# Mutations in a nanobody against peptide methionine sulfoxide reductase

The target is peptide methionine sulfoxide reductase from Rhodobacterales.

Target sequence: MGHFTGRAGGKRYGVVRQAFAGGRAEKLVAEELGGADYVSLNLYRLGSGARLKPCEMPEEKVMRFVLELVPE

Starting nanobody, numbered sequentially along the chain: EVQLVESGGGLVQAGGSLRLFCAASGFTISTYGVAWLRQAPGKRREWVAMIYNDGQTSYADSVKDRFTISRDNAKNTVSLQMNSLKPEDTAIYFCAASSDPFRFNYGELSHWGQGTQVTVSS

In silico complex, binder last:
Amino acid sequence: MGHFTGRAGGKRYGVVRQAFAGGRAEKLVAEELGGADYVSLNLYRLGSGARLKPCEMPEEKVMRFVLELVPE
Amino acid sequence: EVQLVESGGGLVQAGGSLRLFCAASGFTISTYGVAWLRQAPGKRREWVAMIYNDGQTSYADSVKDRFTISRDNAKNTVSLQMNSLKPEDTAIYFCAASSDPFRFNYGELSHWGQGTQVTVSS
């Protein structure tokens, strides 16, 4: 399982990446360490290209997270 | 060598328009997701727009209906057309590309430009 600690926006997160659908899709879940923030999104890789899909949260939140995330 | 280089920044009056370009060398930009971000002095960097490798686009609410991201595969560039500019749009604009959209800000699969200044006067 893909699992690491990362930082985004000055907060620390436990981050999990897991592939599914034979590697054609991945899910990323991040939970703030010592706080309440939560980020969840999928990536679908199909013949027409790849697309991020937020999991029941605003796209702007998800985009900010992936653009800021660095592992520790 | 792999590079992303922004251009097209400048000084413009409120209500005006400007077009930014993000030029890739050393890789094929159409196989990457490409984002525009901006950062005003003393402020947190903010996402502006995204174009995916399949050509689909998305925008931050503050720029929706004013900005348009597009890609020119023949020129290996992504551009940001900015209309109806406001003083609040003043910032350094960066483009970033990644072939793994979960890893924009780290790793060998992501690239960032140095930024281009946009200044909107009232």

All structures and binding changes here are computed predictions, not experimental observations.

1. Asp54→Ser + Ser58→Lys alters the binder's CDR2, where Asp54 rests against target Gly49 and Ser58 hydrogen-bonds to target Glu59. This variant is predicted to bind about as strongly as the starting design, which remains the parent. Ser54 and Lys58 bond to the target backbone at Ala50 and Leu52, respectively, and Lys58 forms a salt bridge with Glu59. Packing lost elsewhere may cancel these gains.

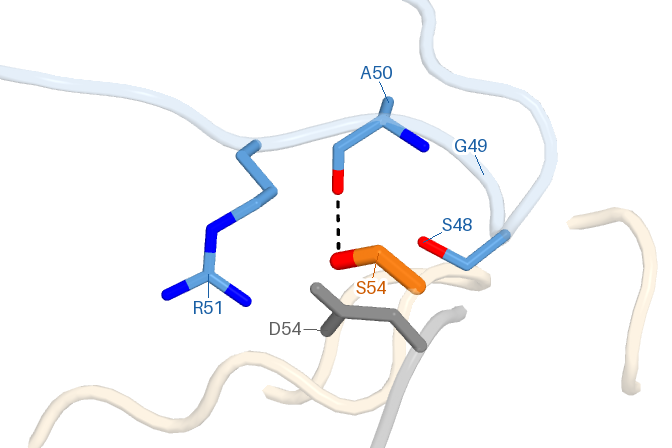
Asp54→Ser, with the old side chain gray, the new one orange, and target residues including Gly49 and Ala50 blue. Throughout, dashed lines are the polar contacts of just the one model drawn; the text goes by what most predictions agree on, which may be fewer bonds.

2. Pro101→Leu replaces a CDR3 residue lying against target Leu43 and Leu52. The variant is expected to gain affinity and becomes the parent. Leucine keeps both contacts and adds target Ala50, probably covering this nonpolar patch more fully.

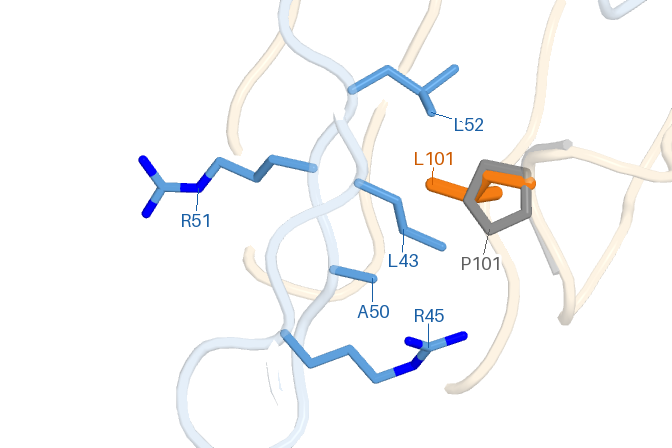
Pro101→Leu beside target Leu43, Ala50 and Leu52.

3. Tyr52→Asp + Asn105→Trp changes two loops. Tyr52 lies along target Ala50, Arg51 and Leu52, while Asn105 touches target Glu68 and Val70 and bonds to the Glu68 backbone. With this pair, predicted binding weakens greatly, and the parent is kept. No reliable pose emerges; either charge replacing aromatic packing or bulk replacing a small amide could be responsible.

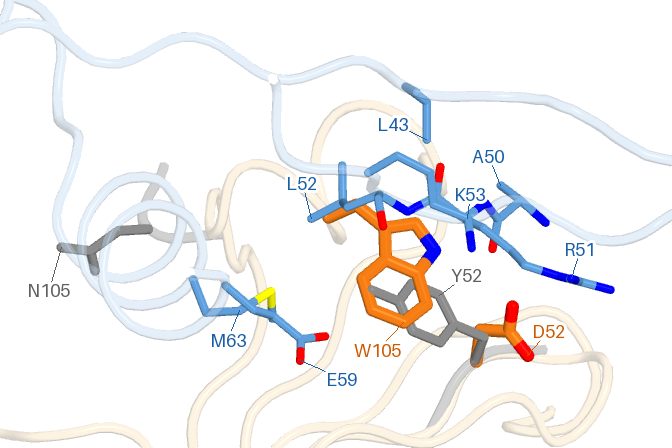
Tyr52→Asp + Asn105→Trp laid onto the parent's pose, with target Ala50, Arg51 and Leu52.

4. Tyr106→Leu removes a CDR3 ring that covers target Leu69, Val70 and Pro71. The mutation reduces computed affinity and is dropped. Leucine makes no lasting contact, suggesting that it lacks the ring's reach, and binder Asn105 shifts its hydrogen bonding to the backbone of target Leu67 and Leu69.

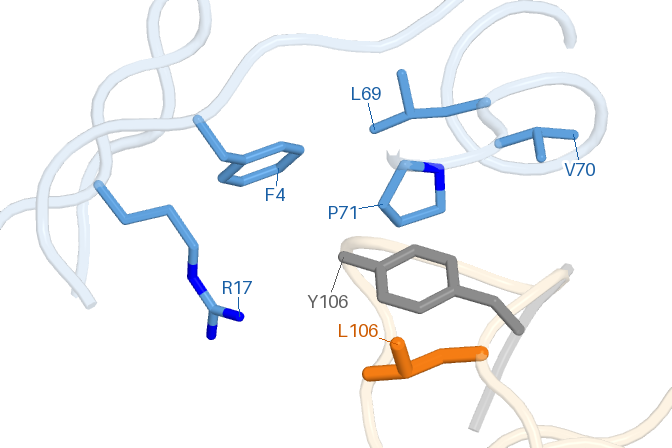
Tyr106→Leu near target Leu69, Val70 and Pro71.

5. Ser58→Asp + Asn105→Leu replaces the hydrogen-bond partners of target Glu59 and the target's Glu68 backbone. This binder is predicted to bind far more weakly than the parent and is set aside. Its placement is uncertain, but aspartate may repel Glu59, and a leucine side chain cannot hydrogen-bond.

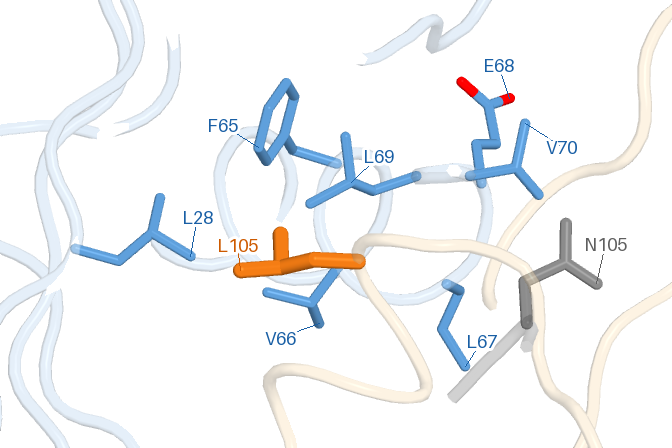
Asn105→Leu laid onto the parent's pose, near target Glu68, Leu69 and Val70.

6. Asp54→Gln neutralizes a residue that, in the current parent, forms a salt bridge with target Arg51. The variant is expected to lose affinity and is not kept. Glutamine rests on target Gly49 instead. The lost charge pair is the likely cost; the earlier Ser54 variant came from a parent that had no such bridge to lose.

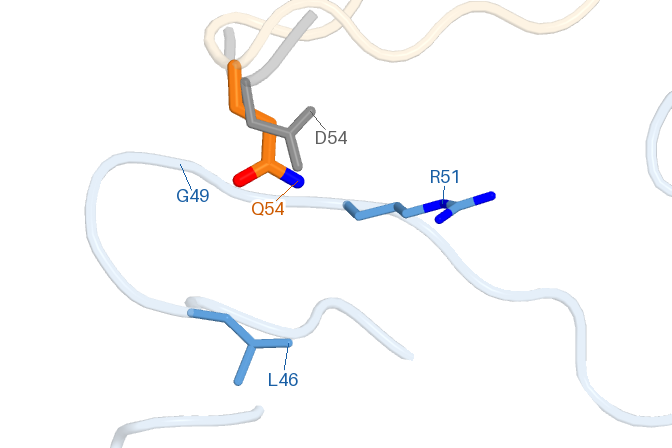
Asp54→Gln beside target Gly49 and Arg51.

7. Gln56→Glu puts a charge on a CDR2 residue that leans on target Arg51 and hydrogen-bonds to it. With this mutation, modelled binding holds steady, and the parent stays. Glutamate still touches Arg51 but forms neither the hydrogen bond nor a salt bridge: neighboring opposite charges need not pair.

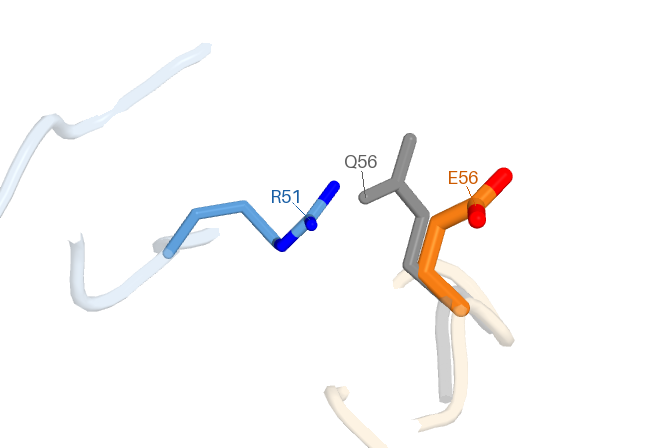
Gln56→Glu beside target Arg51.

8. Ser98→Arg lengthens a CDR3 residue with no stable target contact. The mutation is about neutral for predicted affinity and is not adopted. Arginine only grazes target Val66. The pose shifts, and the salt bridge to target Glu68 passes from binder Arg44 to binder Arg45, in what appears to be an even exchange.

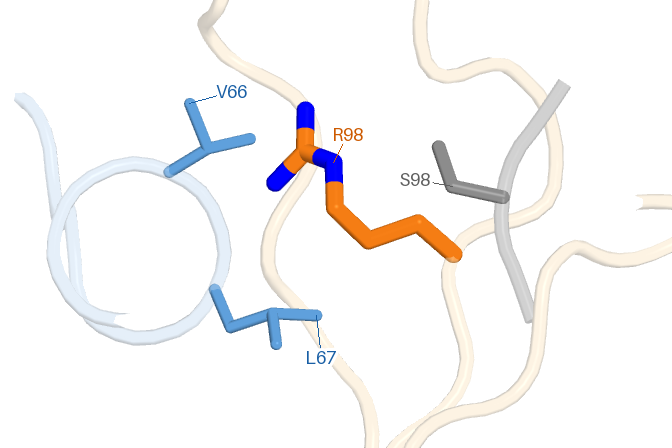
Ser98→Arg near target Val66 and Leu67.

9. Arg103→Glu + Asn105→Gly + Tyr106→Leu recasts CDR3, where Arg103 sits near the like charge of target Arg17 and the other two cover target Glu68 through Pro71. This binder is computed to bind far more weakly than the parent and is discarded. Glu103 finds no steady partner, Gly105 and Leu106 only brush the target, and binder Leu101 loses packing. These losses probably outweigh any relief from repulsion.

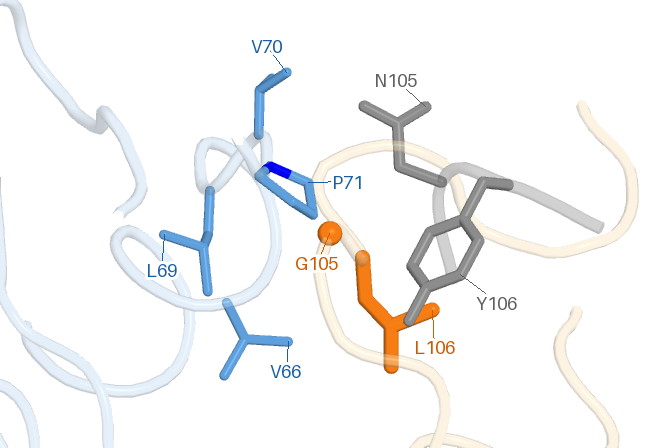
Asn105→Gly + Tyr106→Leu near target Leu69 and Pro71, with the parent laid onto the new pose.

10. Ser98→Arg + Phe104→Leu + Leu109→Val changes three CDR3 residues, of which only Phe104 steadily touches the target, at Val66 and Leu67. The variant is expected to gain affinity and becomes the parent. In a shifted pose, Leu104 meets target Leu69, Val109 meets target Val70, and the backbone of binder Phe102 bonds to target Arg17. Since Arg98 alone is neutral, the smaller nonpolar residues probably help the loop settle, though their shares cannot be separated.

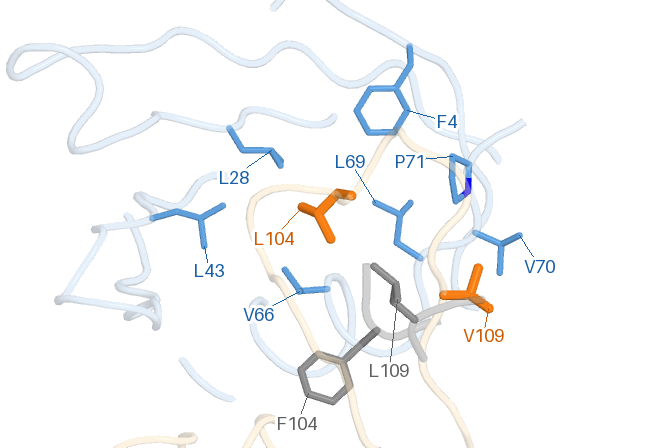
Phe104→Leu + Leu109→Val near target Val66, Leu69 and Val70, with the parent laid onto the new pose.

11. Ile29→Leu + Gly33→Tyr alters two CDR1 positions that lack persistent target contacts. With this pair, predicted binding improves, and both mutations are carried forward. Tyr33 lies against target Ala50 and hydrogen-bonds to its backbone, while Leu29 remains off the interface. The tyrosine's contacts offer a plausible explanation, but neither mutation is tested alone.

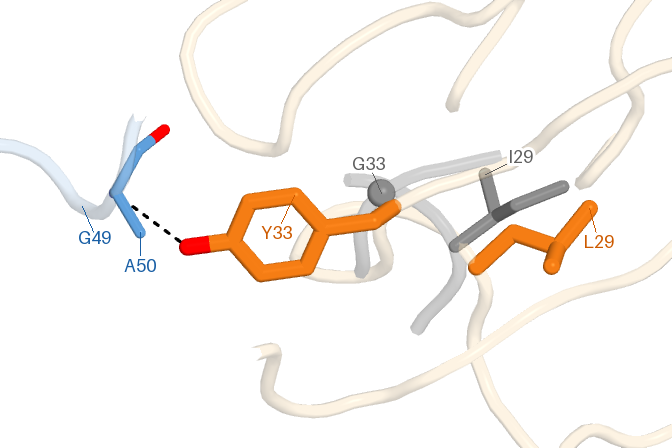
Ile29→Leu + Gly33→Tyr, with target Gly49 and Ala50.

12. Glu108→Gly removes a CDR3 side chain that just reaches target Pro71. The mutation leaves computed affinity about unchanged, and the parent is retained. Glycine makes no steady contact, and hydrogen bonds elsewhere to target Glu60 and Arg17 lapse. The glutamate appears to contribute little.

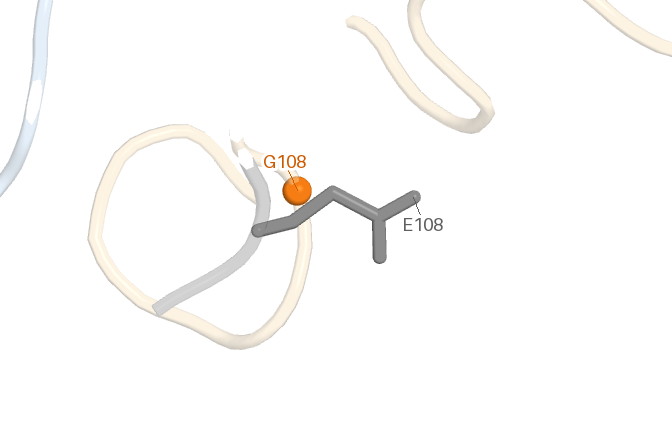
Glu108→Gly, with no target residue close enough to draw.

13. Phe102→Leu replaces a CDR3 ring set among target Glu26, Leu43, Tyr44, Arg45 and Ala50. This binder is predicted to bind about as strongly as the parent, which stays. Leucine preserves the backbone bond to target Arg17 and the packing against target Leu43, Arg45 and Ala50, so aromaticity seems dispensable here.

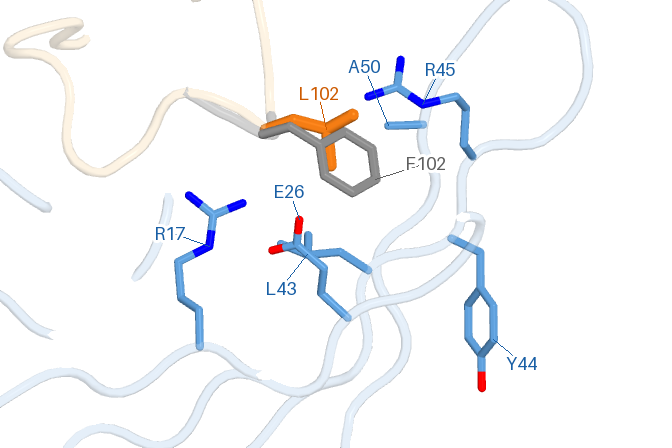
Phe102→Leu among target Arg17, Leu43, Arg45 and Ala50.

14. Tyr52→Leu + Ala96→Gly + Phe102→Tyr alters that same ring, together with Tyr52, which covers target Ala50 and Arg51, and CDR3's Ala96, which skims target Leu67. The variant is expected to lose much affinity and is dropped. Leu52 moves onto the target's Leu52, Tyr102 bonds to the backbone of target Leu43, and the bond to target Arg17 disappears. Binder Tyr33 also loses its hydrogen bond, so the cost may be spread over several loops.

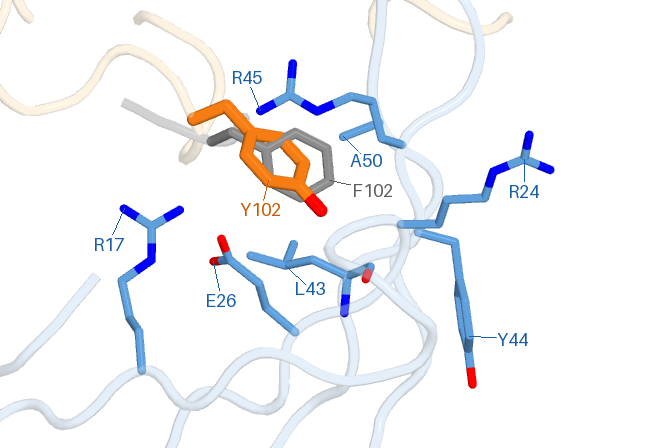
Phe102→Tyr among target Arg17, Glu26 and Leu43.

15. Ala35→Val + Met50→Ser + Phe102→Trp enlarges the ring and changes two residues facing the target helix: Ala35 touches its Leu67, and Met50 its Met63 and Leu67. With these mutations, modelled binding weakens sharply, and the parent stands. Val35 and Trp102 add contacts, but Ser50 scarcely reaches Met63, and binder Tyr33, Leu37 and Arg45 each lose an interaction. Poorer nonpolar cover of the helix may contribute, as may crowding by the larger residues.

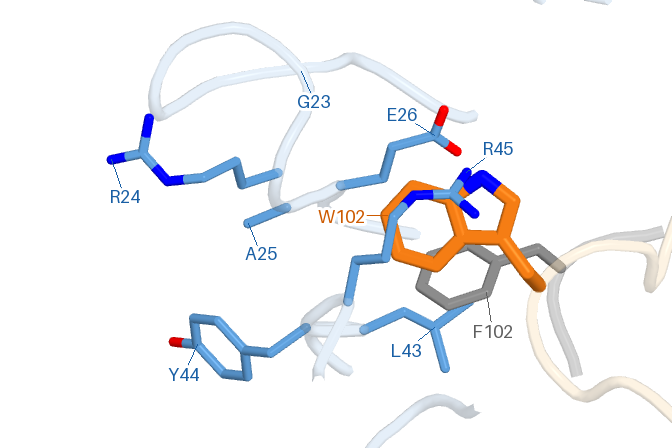
Phe102→Trp among target Ala25, Glu26, Leu43 and Tyr44.

16. Tyr33→Ser + Phe102→Ala + Gly107→Trp removes two rings that adjoin target Ala50 and enlarges a CDR3 glycine that grazes target Pro71. The combination greatly reduces predicted affinity and is rejected. Ser33 loses touch with the target, Ala102 meets only target Arg45, and Trp107 still only grazes Pro71. Bulk at the rim apparently cannot replace the lost packing.

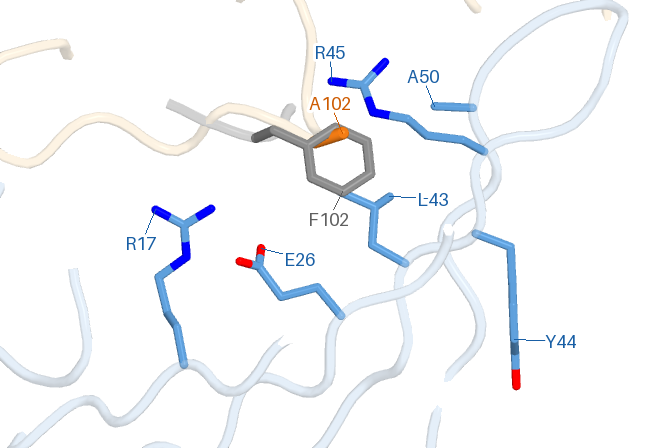
Phe102→Ala near target Leu43, Arg45 and Ala50.

17. Ala35→Phe + Asp54→Gln + Ser110→Tyr affects all three CDRs. Ala35 touches target Leu67, Ser110 bonds to that residue's backbone, and Asp54 pairs with target Arg51. This binder is computed to bind far more weakly than the parent and is not kept. No dependable pose is found. Gln54 is unfavorable alone in an earlier parent, and the new rings may crowd the helix.

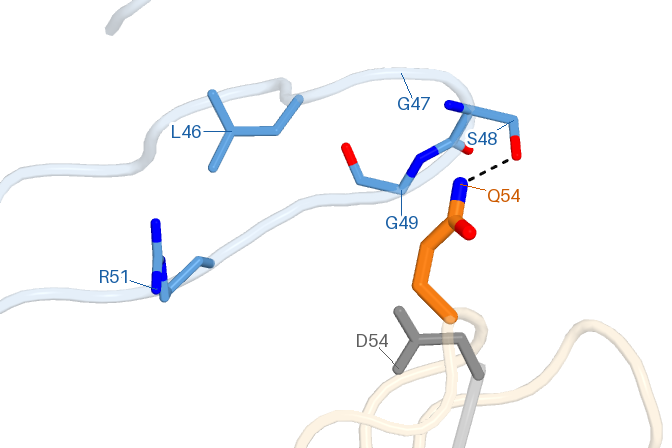
Asp54→Gln near target Gly49 and Arg51.

18. Tyr33→Gln + Tyr52→Arg + Ser58→Asp replaces both tyrosines lying on target Ala50 and the serine bonded to target Glu59. The variant is expected to suffer a large loss of affinity, so the parent remains. The complex cannot be modelled with confidence, but Arg52 near target Arg51 and Asp58 near Glu59 could each bring like charges together.

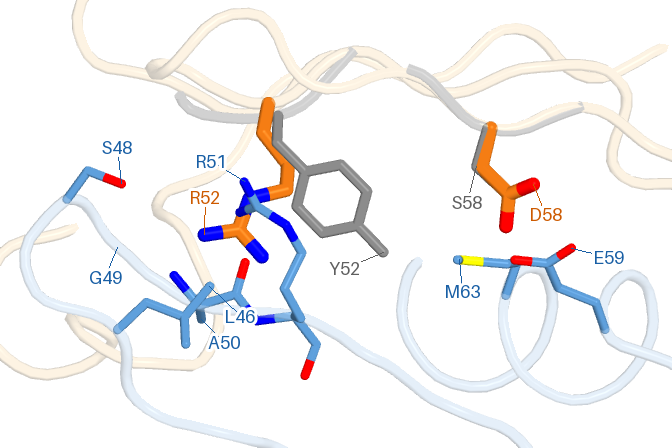
Tyr52→Arg + Ser58→Asp laid onto the parent's pose, near target Ala50, Arg51 and Glu59.

The best design is variant 11, which carries Ile29→Leu + Gly33→Tyr + Ser98→Arg + Pro101→Leu + Phe104→Leu + Leu109→Val. It is predicted to bind far more strongly than the starting nanobody, with a confidently modelled interface.

Final sequence: EVQLVESGGGLVQAGGSLRLFCAASGFTLSTYYVAWLRQAPGKRREWVAMIYNDGQTSYADSVKDRFTISRDNAKNTVSLQMNSLKPEDTAIYFCAARSDLFRLNYGEVSHWGQGTQVTVSS

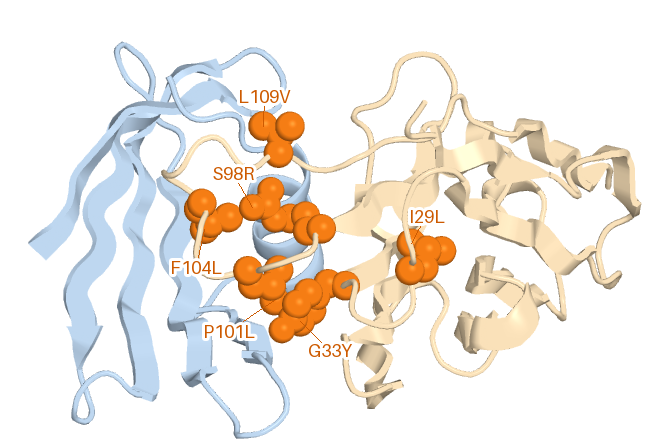
The final complex, with the target pale blue, the binder pale orange, and side chains that differ from the start as orange spheres.

Against this target, the predictions favor nonpolar cover supported by well-placed polar bonds. Around target Leu43 and Ala50, they favor a binder with tyrosines at 33 and 52, leucine at 101, and phenylalanine or leucine at 102. Target Met63 and Leu67, on the helix, suit the binder's small Ala35 and its hydrophobic Leu37, Trp47, Met50 and Trp112. Target Leu69 and Val70 suit aliphatic residues at binder positions 104 and 109. Tyrosine is preferred to leucine at binder position 106, although it has no steady contact in the final complex.

Among polar contacts, the clearest predicted preference is for binder Asp54 opposite target Arg51. The favored design also pairs binder Arg45 with target Glu68, and keeps neutral hydrogen-bonding side chains at binder positions 58, 105 and 110. The predictions disfavor variants with a charge at 52, aspartate at 58, much smaller residues at 50 or 102, loss of Asn105, or rings at 35 and 110, though each of these cautions rests on mutations made in combination.